Side-chain replacements in a nanobody against a UPF0033 domain

The target is a UPF0033 domain-containing protein from Gammaproteobacteria incertae sedis.

Target sequence: MSEVIETLNYDRLLDVSGLICPLPVLKTKAALSHMAVGEVLKVIVTHPDSRQEFTVLCHLPEFELLAHREEGGSYLYWIKKTAGKTV

Starting nanobody: QVQLQESGGGLVQAGGSLRLSCAASGSTSFIYRSGWYRQAPGKQRELLASIYLFDYEIYADSVKDRFTISRDNAKNTVYLQINSLKPEDTAVYYCNSKAVDDEQRRYDYWGQGTQVTVSS

A model of the two together, with the target as the first chain:
């Protein structure tokens, strides 16, 4: 009966703390567009209204939300670039 | 400052359809979310549909099979197609847009509403 929630791996970090909606999600999408399939972006956000926008972003077929956490007034997202759409 | 103007309301028979429009004009603020709400007399204003960045659409369960939100960015206009109308859809319909300016200030704009009346 053990909880396995320690560290989440990521390939890139994007710190958008202090920015307000919609800038965090726009910058996140831009960063992910330059990443390879299978890579994971960790995003640090402080604006609470951005949470719904990140839910919306992760409905796009090329992105997968692996996890999110709230720590000390920050919202953390781990988003994987996937091969979810046909090109 | 953004101004929102709704149009397309009116009197319609049950089973009919209307297309509501919400035209945005004014300042250079960037609109990042738009939505349609309605309010019947004596009731709380209720969210019907939202359109987000990347054209993601969310609908209230009560209307998801009958209402469709869409957007024409060239015209700065958001639409709500409302089909298979019932008398209980009678309400004032409002559009809402959330915007941000280049100083990261956020704005919440509302139109004045358009009346939809559905006769049985």
């Amino acid at each position: 009966m053990s909880e396995v929630i320690e560290t989440l791996n990521y390939d890139r970090l994007l710190d958008v703390s202090g920015l307000i909606c919609p800038l965090p999600v726009l910058k996140t999408k831009a960063a992910l567009s330059h990443m390879a399939v299978g890579e994971v972006l960790k995003v640090i956000v402080t604006h609470p209204d951005s949470r719904q926008e990140f839910t919306v972003l992760c409905h796009l077929p090329e992105f997968e939300l692996l996890a999110h956490r709230e720590e000390g007034g920050s919202y953390l997202y781990w988003i994987k670039k996937t091969a979810g759409k046909t090109v | 400052q953004v101004q929102l103007q709704e149009s397309g309301g009116g009197l319609v028979q049950a089973g009919g359809s209307l297309r509501l429009s919400c035209a945005a004009s004014g300042s250079t603020s960037f609109i990042y979310r738009s939505g349609w709400y309605r309010q019947a007399p004596g009731k709380q204003r209720e969210l019907l549909a939202s359109i987000y960045l990347f054209d993601y659409e969310i609908y209230a369960d009560s209307v998801k099979d009958r209402f469709t939100i869409s957007r024409d960015n060239a015209k700065n206009t958001v639409y709500l197609q409302i089909n298979s109308l019932k008398p209980e859809d009678t309400a004032v319909y409002y559009c809402n847009s959330k915007a941000v300016d280049d100083e990261q200030r956020r704005y919440d704009y509302w139109g004045q509403g358009t009346q939809v009346t559905v006769s049985s």

All structures and binding effects here are computed estimates that only experiments could confirm.

Trial 1 makes the replacement E103W in CDR3, with residues numbered sequentially along each chain. In the starting nanobody, our first baseline, Glu103 has no lasting contact with the target. Predicted binding moves upward, and the variant becomes the baseline. Trp103 lies against target Pro22, Leu23 and Leu26, where a loop meets a helix. Binder Phe30 also reaches target Leu26, while binder Gln104 gives up its packing against target Ile20 and Leu23. The likely reason for the gain is that a broad indole ring can cover this nonpolar patch, which offers nothing to a carboxylate.

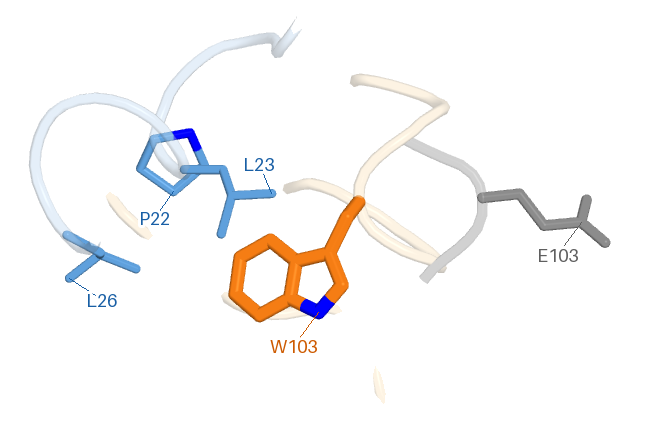
E103W beside target Pro22, Leu23 and Leu26, with the old binder laid onto the new pose, the old side chain in gray, the new one in orange and target residues in blue. In every panel, a dashed line is a polar contact in that particular model; the text follows the consensus of the predictions, so the two can differ.

Trial 2 combines F54W and I58K in CDR2 with R106A in CDR3. Phe54 sits against target Leu26, Lys29, Leu57 and Leu60, and Ile58 only grazes target Gln52. Arg106 contacts target Ile20 and His47 and forms a salt bridge with target Asp49. As a result of these replacements, predicted affinity is gained, and all three enter the baseline.

Trp54 keeps target Lys29, Leu57 and Leu60 and trades Leu26 for Val25 and Val56. Lys58 stays at the margin, and Ala106 loses the salt bridge and merely brushes target Ile20. Elsewhere, binder Tyr32 picks up target Glu53, and binder Leu53 eases off target Leu26. The larger ring at 54 plausibly fills the space between the target's helices better, but no replacement can be credited alone. The salt bridge to Asp49 does appear dispensable in this combination.

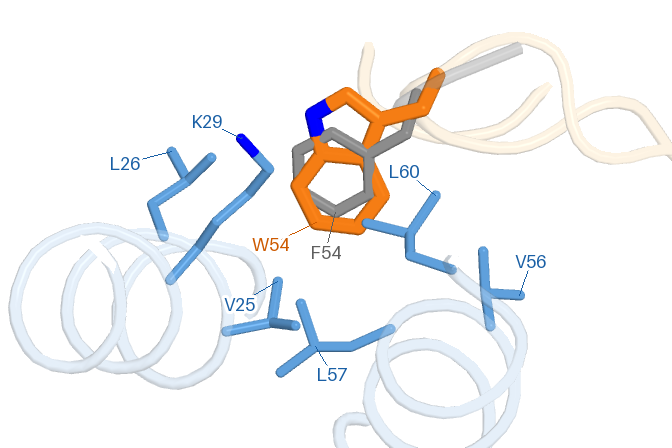
F54W among target Val25, Leu26, Lys29, Val56, Leu57 and Leu60.

Trial 3 changes three aromatics with F30H, Y32F and Y56F. In CDR1, Phe30 rests on target Pro22, and Tyr32 on target Cys21, Pro22 and Glu53. In CDR2, Tyr56 meets target Val56 and His59. Computed affinity afterward is greatly reduced, so the baseline stays. The nanobody adopts a different pose, with His30 hydrogen bonded to target Arg69, Phe32 on target Leu66, Ala67 and His68, and Phe56 on target Thr55, Cys58 and His59. A more polar ring at 30 and the loss of two hydroxyls may together undermine the original arrangement, although each change looks conservative on paper.

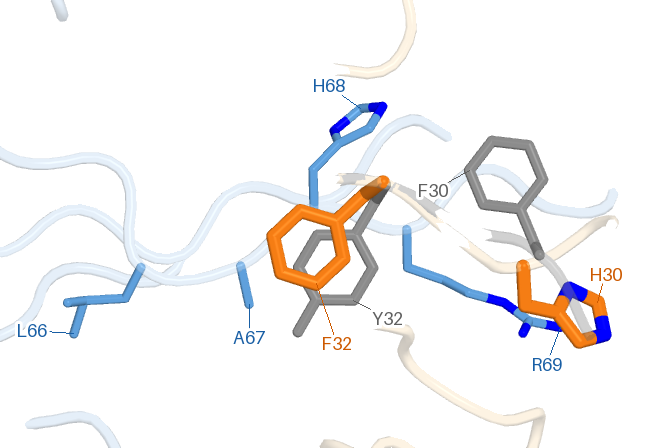
Y32F and F30H with target Leu66, Ala67, His68 and Arg69, the old binder laid onto the new pose.

Trial 4 tries Y32I, W54Y and V100L. Tyr32 contacts target Cys21, Pro22 and Glu53, Trp54 spans target Val25, Lys29, Val56, Leu57 and Leu60, and Val100 in CDR3 leans on target Ile20 and Pro22. In the prediction this set seems to hurt binding badly, and it is dropped. No reliable pose emerges, so there are no new contacts to read. Removing one ring and shrinking another probably costs packing surface, though Leu100 could also contribute.

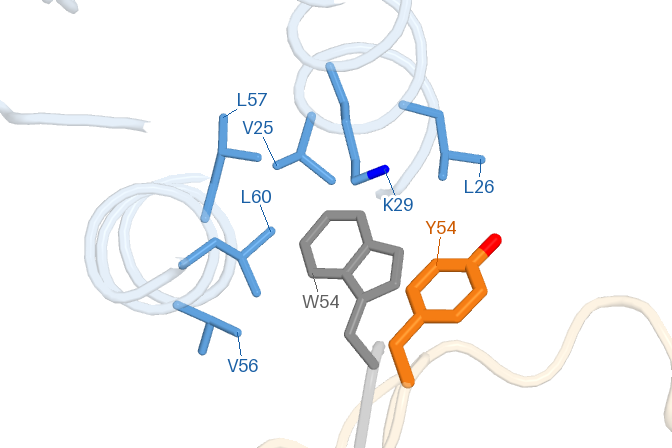
W54Y near target Val25, Leu26, Lys29, Val56, Leu57 and Leu60, the variant laid onto the earlier design's pose.

Trial 5 pairs Y32V with L53F. Tyr32 lies on target Cys21, Pro22 and Glu53, while Leu53 in CDR2 only skims target Pro22, Val25, Leu26, Glu53 and Val56. The modeled complex suggests that the pair loosens binding considerably, and the baseline holds.

The pose shifts, putting Val32 on target Pro22 and Leu26 and Phe53 on target Leu26 and Lys29. Binder Lys98 gains target Pro22, and binder Val100 gains target Leu23 and Leu26. In exchange, binder Phe30 and Trp103 leave Pro22, and binder Trp54 leaves target Val25. Less bulk at 32 and more at 53 may tip the nanobody so that its other aromatics fit less well. New contacts alone are a poor guide to improvement.

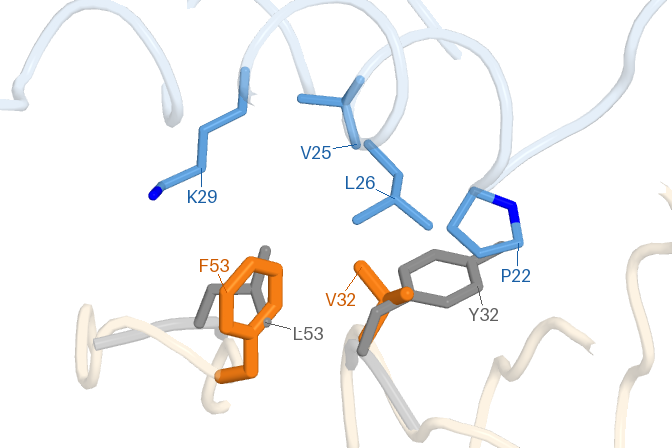
Y32V and L53F with target Pro22, Val25, Leu26 and Lys29, the old binder laid onto the new pose.

Trial 6 brings in F30H, V100L and A106L, all facing the same target loop. Phe30 touches its Pro22, Val100 touches its Ile20 and Pro22, and Ala106 just reaches its Ile20. One would expect this variant to bind far more weakly than the baseline, and it is set aside. It cannot be placed on the target with confidence. F30H and V100L have each appeared in another unfavorable combination, which casts suspicion on both without isolating either.

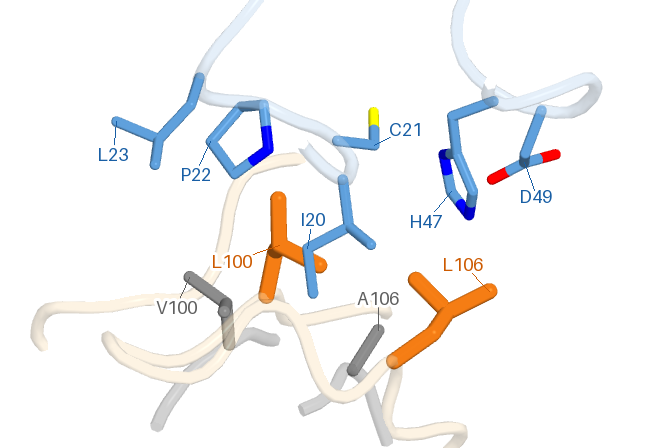
V100L and A106L near target Ile20, Cys21, Pro22, Leu23, His47 and Asp49, the variant laid onto the earlier design's pose.

Trial 7 is Y32W, at the tyrosine that contacts target Cys21, Pro22 and Glu53. Predicted binding shows no clear movement either way, so the baseline keeps Tyr32. Trp32 touches the same target residues. Either ring probably supplies the flat surface this spot can use, and the extra area of tryptophan finds no new partner.

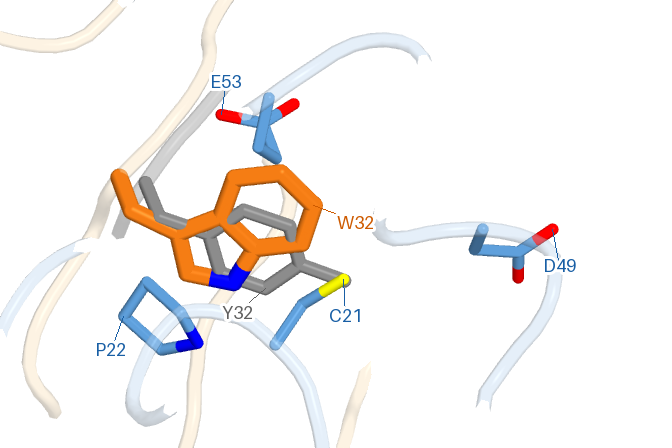
Y32W beside target Cys21, Pro22, Asp49 and Glu53.

Trial 8 combines F30V, Y56S and Q104V. Phe30 covers target Pro22, Tyr56 lies along target Val56 and His59, and Gln104 has only a glancing contact with target Ile20. With these replacements a great deal of predicted affinity is lost, and none is kept. The pose is too uncertain to interpret. A reasonable guess is that valine and serine are too short to replace the rings at 30 and 56.

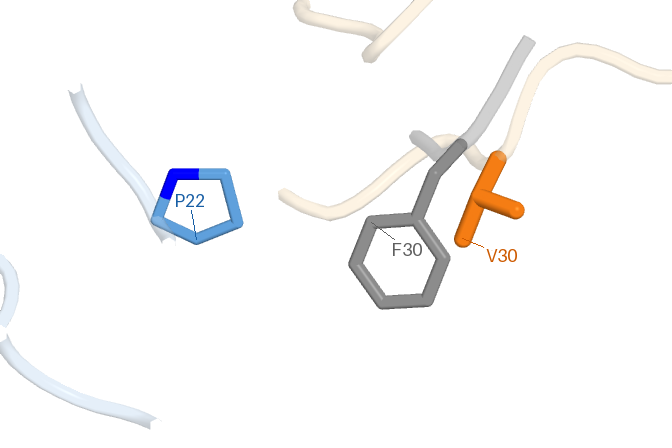
F30V near target Pro22, the variant laid onto the earlier design's pose.

Trial 9 pairs Y52W in CDR2 with Q104T in CDR3. Binder Tyr52 hydrogen bonds to target Gln52 and rests against target Val56, while Gln104 grazes target Ile20. Modeled affinity after the pair is improved, and both join the baseline. Trp52 lacks that hydrogen bond but lies across target Gln52, Glu53 and Val56. Thr104 remains peripheral, and binder Tyr32 loses its contact with target Glu53. Glutamine and glutamate have nonpolar stems that an indole can cover, so broader packing along the helix is a likely explanation, although a contribution from Thr104 cannot be excluded.

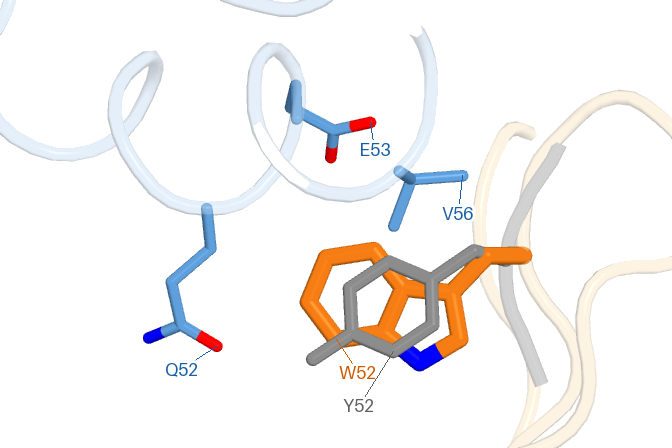
Y52W beside target Gln52, Glu53 and Val56.

Trial 10 makes W52G and W103Y. Trp52 covers target Gln52, Glu53 and Val56, and Trp103 covers target Pro22, Leu23 and Leu26. The pair seems to hurt predicted binding severely, so both tryptophans stay. Gly52 makes no persistent contact, and Tyr103 holds target Pro22 and Leu23 but misses Leu26. Binder Phe30 loses Leu26 too. The loss probably reflects less buried surface on both helices, perhaps with added loop flexibility from glycine.

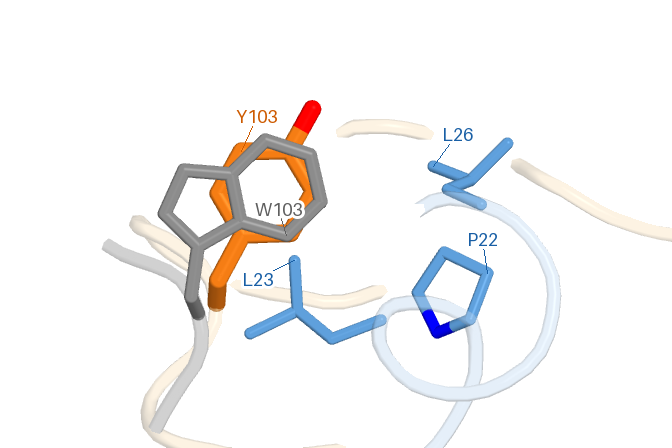
W103Y beside target Pro22, Leu23 and Leu26.

Trial 11 tries F30I with Y56H. In the present baseline, Phe30 contacts target Pro22 and Leu26, and Tyr56 sits against target Val56 and His59, hydrogen bonding to the latter. Modeling suggests that the pair loosens binding sharply, and the baseline is unchanged. No dependable pose is available to explain it. Isoleucine lacks a flat face, and histidine is shorter and more polar than tyrosine, so either could spoil the fit.

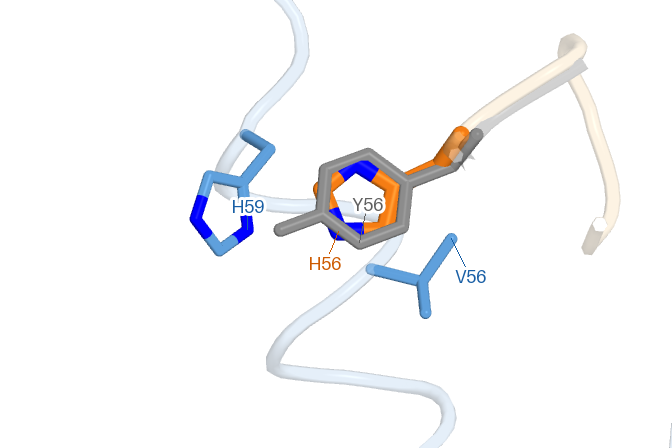
Y56H beside target Val56 and His59.

Trial 12 is R105V in CDR3, where Arg105 only brushes target Ile20. One would expect the variant to bind about as tightly as the baseline, which retains Arg105. Val105 makes the same faint contact. Since both charge and size change with little effect, this side chain probably contributes little to the interface.

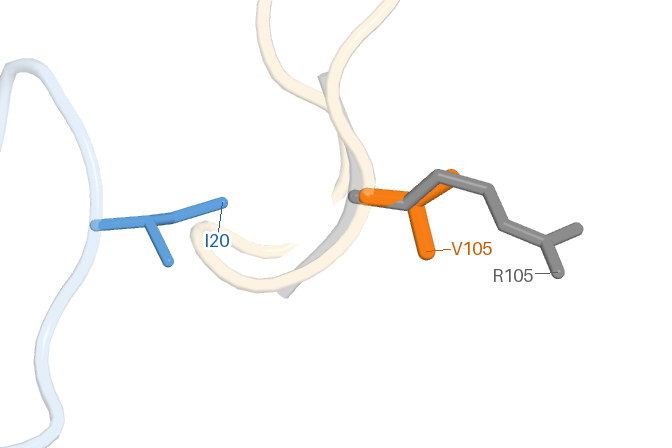
R105V near target Ile20.

Trial 13 combines L53Y, W54L and W103L. Leu53 lightly touches target Pro22, Val25, Leu26, Glu53 and Val56. Trp54 sits among target Val25, Lys29, Val56, Leu57 and Leu60, and Trp103 on target Pro22, Leu23 and Leu26. Predicted binding heads steeply downward, and the set is discarded. The variant has no convincing placement. Leucine is hydrophobic but may be too small to stand in for either tryptophan, and Tyr53 could crowd its surroundings.

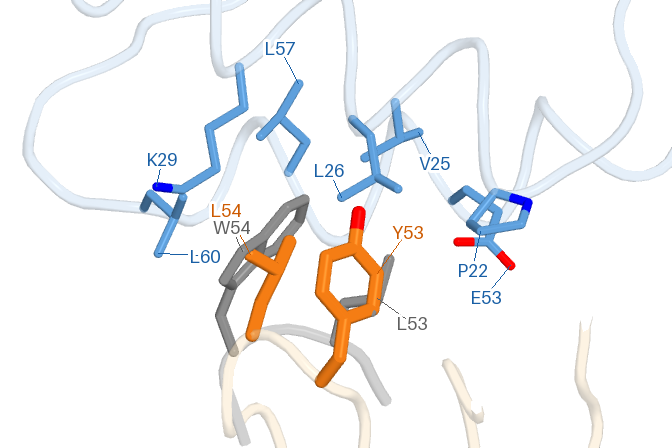
W54L and L53Y with target Pro22, Val25, Leu26, Lys29, Glu53, Leu57 and Leu60.

Trial 14 makes W54Q, V100I and W103F. Trp54 bridges the target helices carrying Val25 and Leu57, Val100 touches target Pro22, and Trp103 lies over target Pro22, Leu23 and Leu26. As a result, much computed affinity is lost, and the baseline stands. The pose is again unresolved. A polar amide seems poorly suited to the greasy surface around position 54, and phenylalanine offers less area at 103, but the three effects cannot be separated.

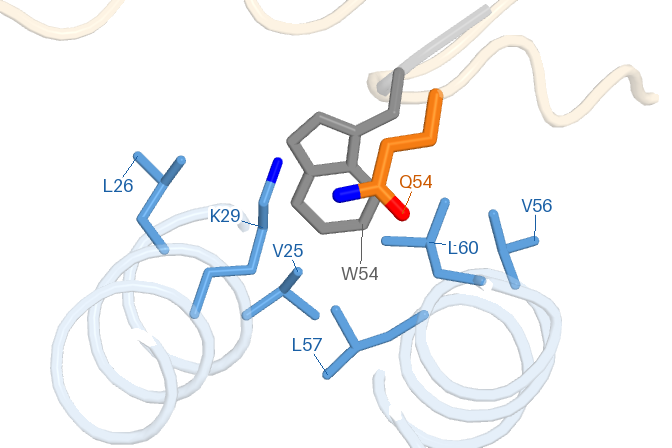
W54Q among target Val25, Leu26, Lys29, Val56, Leu57 and Leu60.

Trial 15 is K58S, at a CDR2 lysine that only skims target Gln52 and Val56. Predicted affinity afterward is greatly reduced, and Lys58 stays. No trustworthy pose is found, and the light contacts of the lysine do not explain so large an effect.

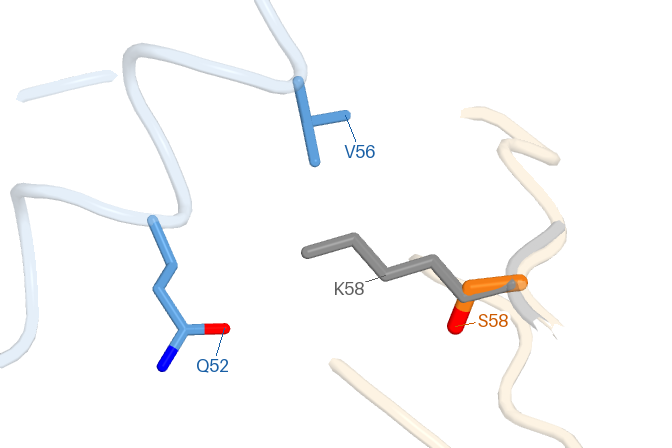
K58S near target Gln52 and Val56, the variant laid onto the earlier design's pose.

Trial 16 is K58Q, which puts a longer neutral side chain at the same spot beside target Gln52 and Val56. It seems to hurt modeled binding heavily and is not kept. The nanobody again lacks a well-defined pose. The charge or hydrocarbon stem of lysine might support CDR2, but this is speculation, and the earlier designs with Ile58 do find a pose without that charge.

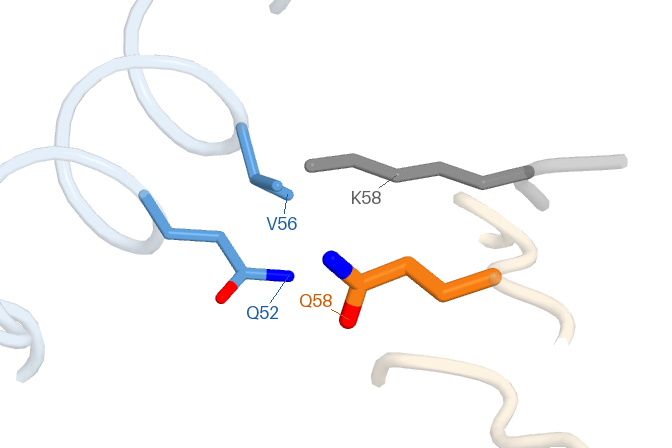
K58Q near target Gln52 and Val56.

The best design overall is the baseline set in trial 9, carrying Y52W, F54W, I58K, E103W, Q104T and R106A. It is predicted to bind far better than the starting nanobody, with moderate confidence in the modeled interface.

Final nanobody: QVQLQESGGGLVQAGGSLRLSCAASGSTSFIYRSGWYRQAPGKQRELLASIWLWDYEKYADSVKDRFTISRDNAKNTVYLQINSLKPEDTAVYYCNSKAVDDWTRAYDYWGQGTQVTVSS

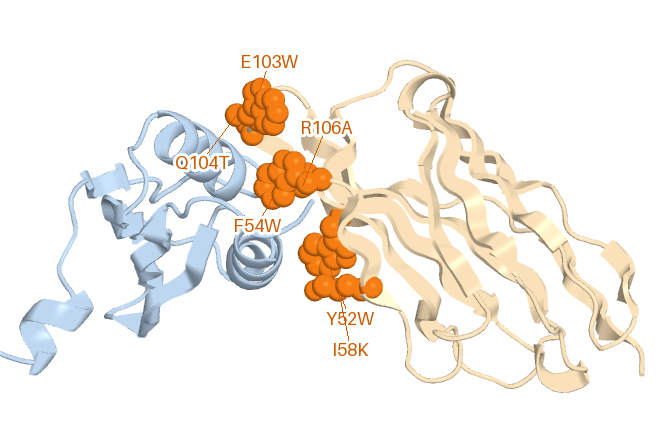
The whole final complex, with the target in pale blue, the binder in pale orange and the side chains that differ from the start as orange spheres.

Against this target, the predictions favor large aromatic side chains spread over a mostly nonpolar surface. Binder Trp103 covers target Pro22, Leu23 and Leu26 and is the only gain traced to a single replacement. Binder Trp54, reaching from target Val25 and Lys29 to Val56, Leu57 and Leu60, and binder Trp52, on target Gln52, Glu53 and Val56, each belong to a favorable combination. Around them, binder Phe30, Val100 and a tyrosine or tryptophan at 32 gather on target Pro22, while binder Tyr56 supplies a ring and a hydrogen bond to target His59. Binder Arg33 forms a salt bridge with target Glu53, though no trial tests its importance.

The predictions also favor lysine over serine or glutamine at binder position 58, while position 105 accepts arginine or valine and the best design does without a salt bridge from 106. What they disfavor most consistently are combinations that make the interface aromatics smaller, aliphatic or more polar, including those that also put a ring at 53.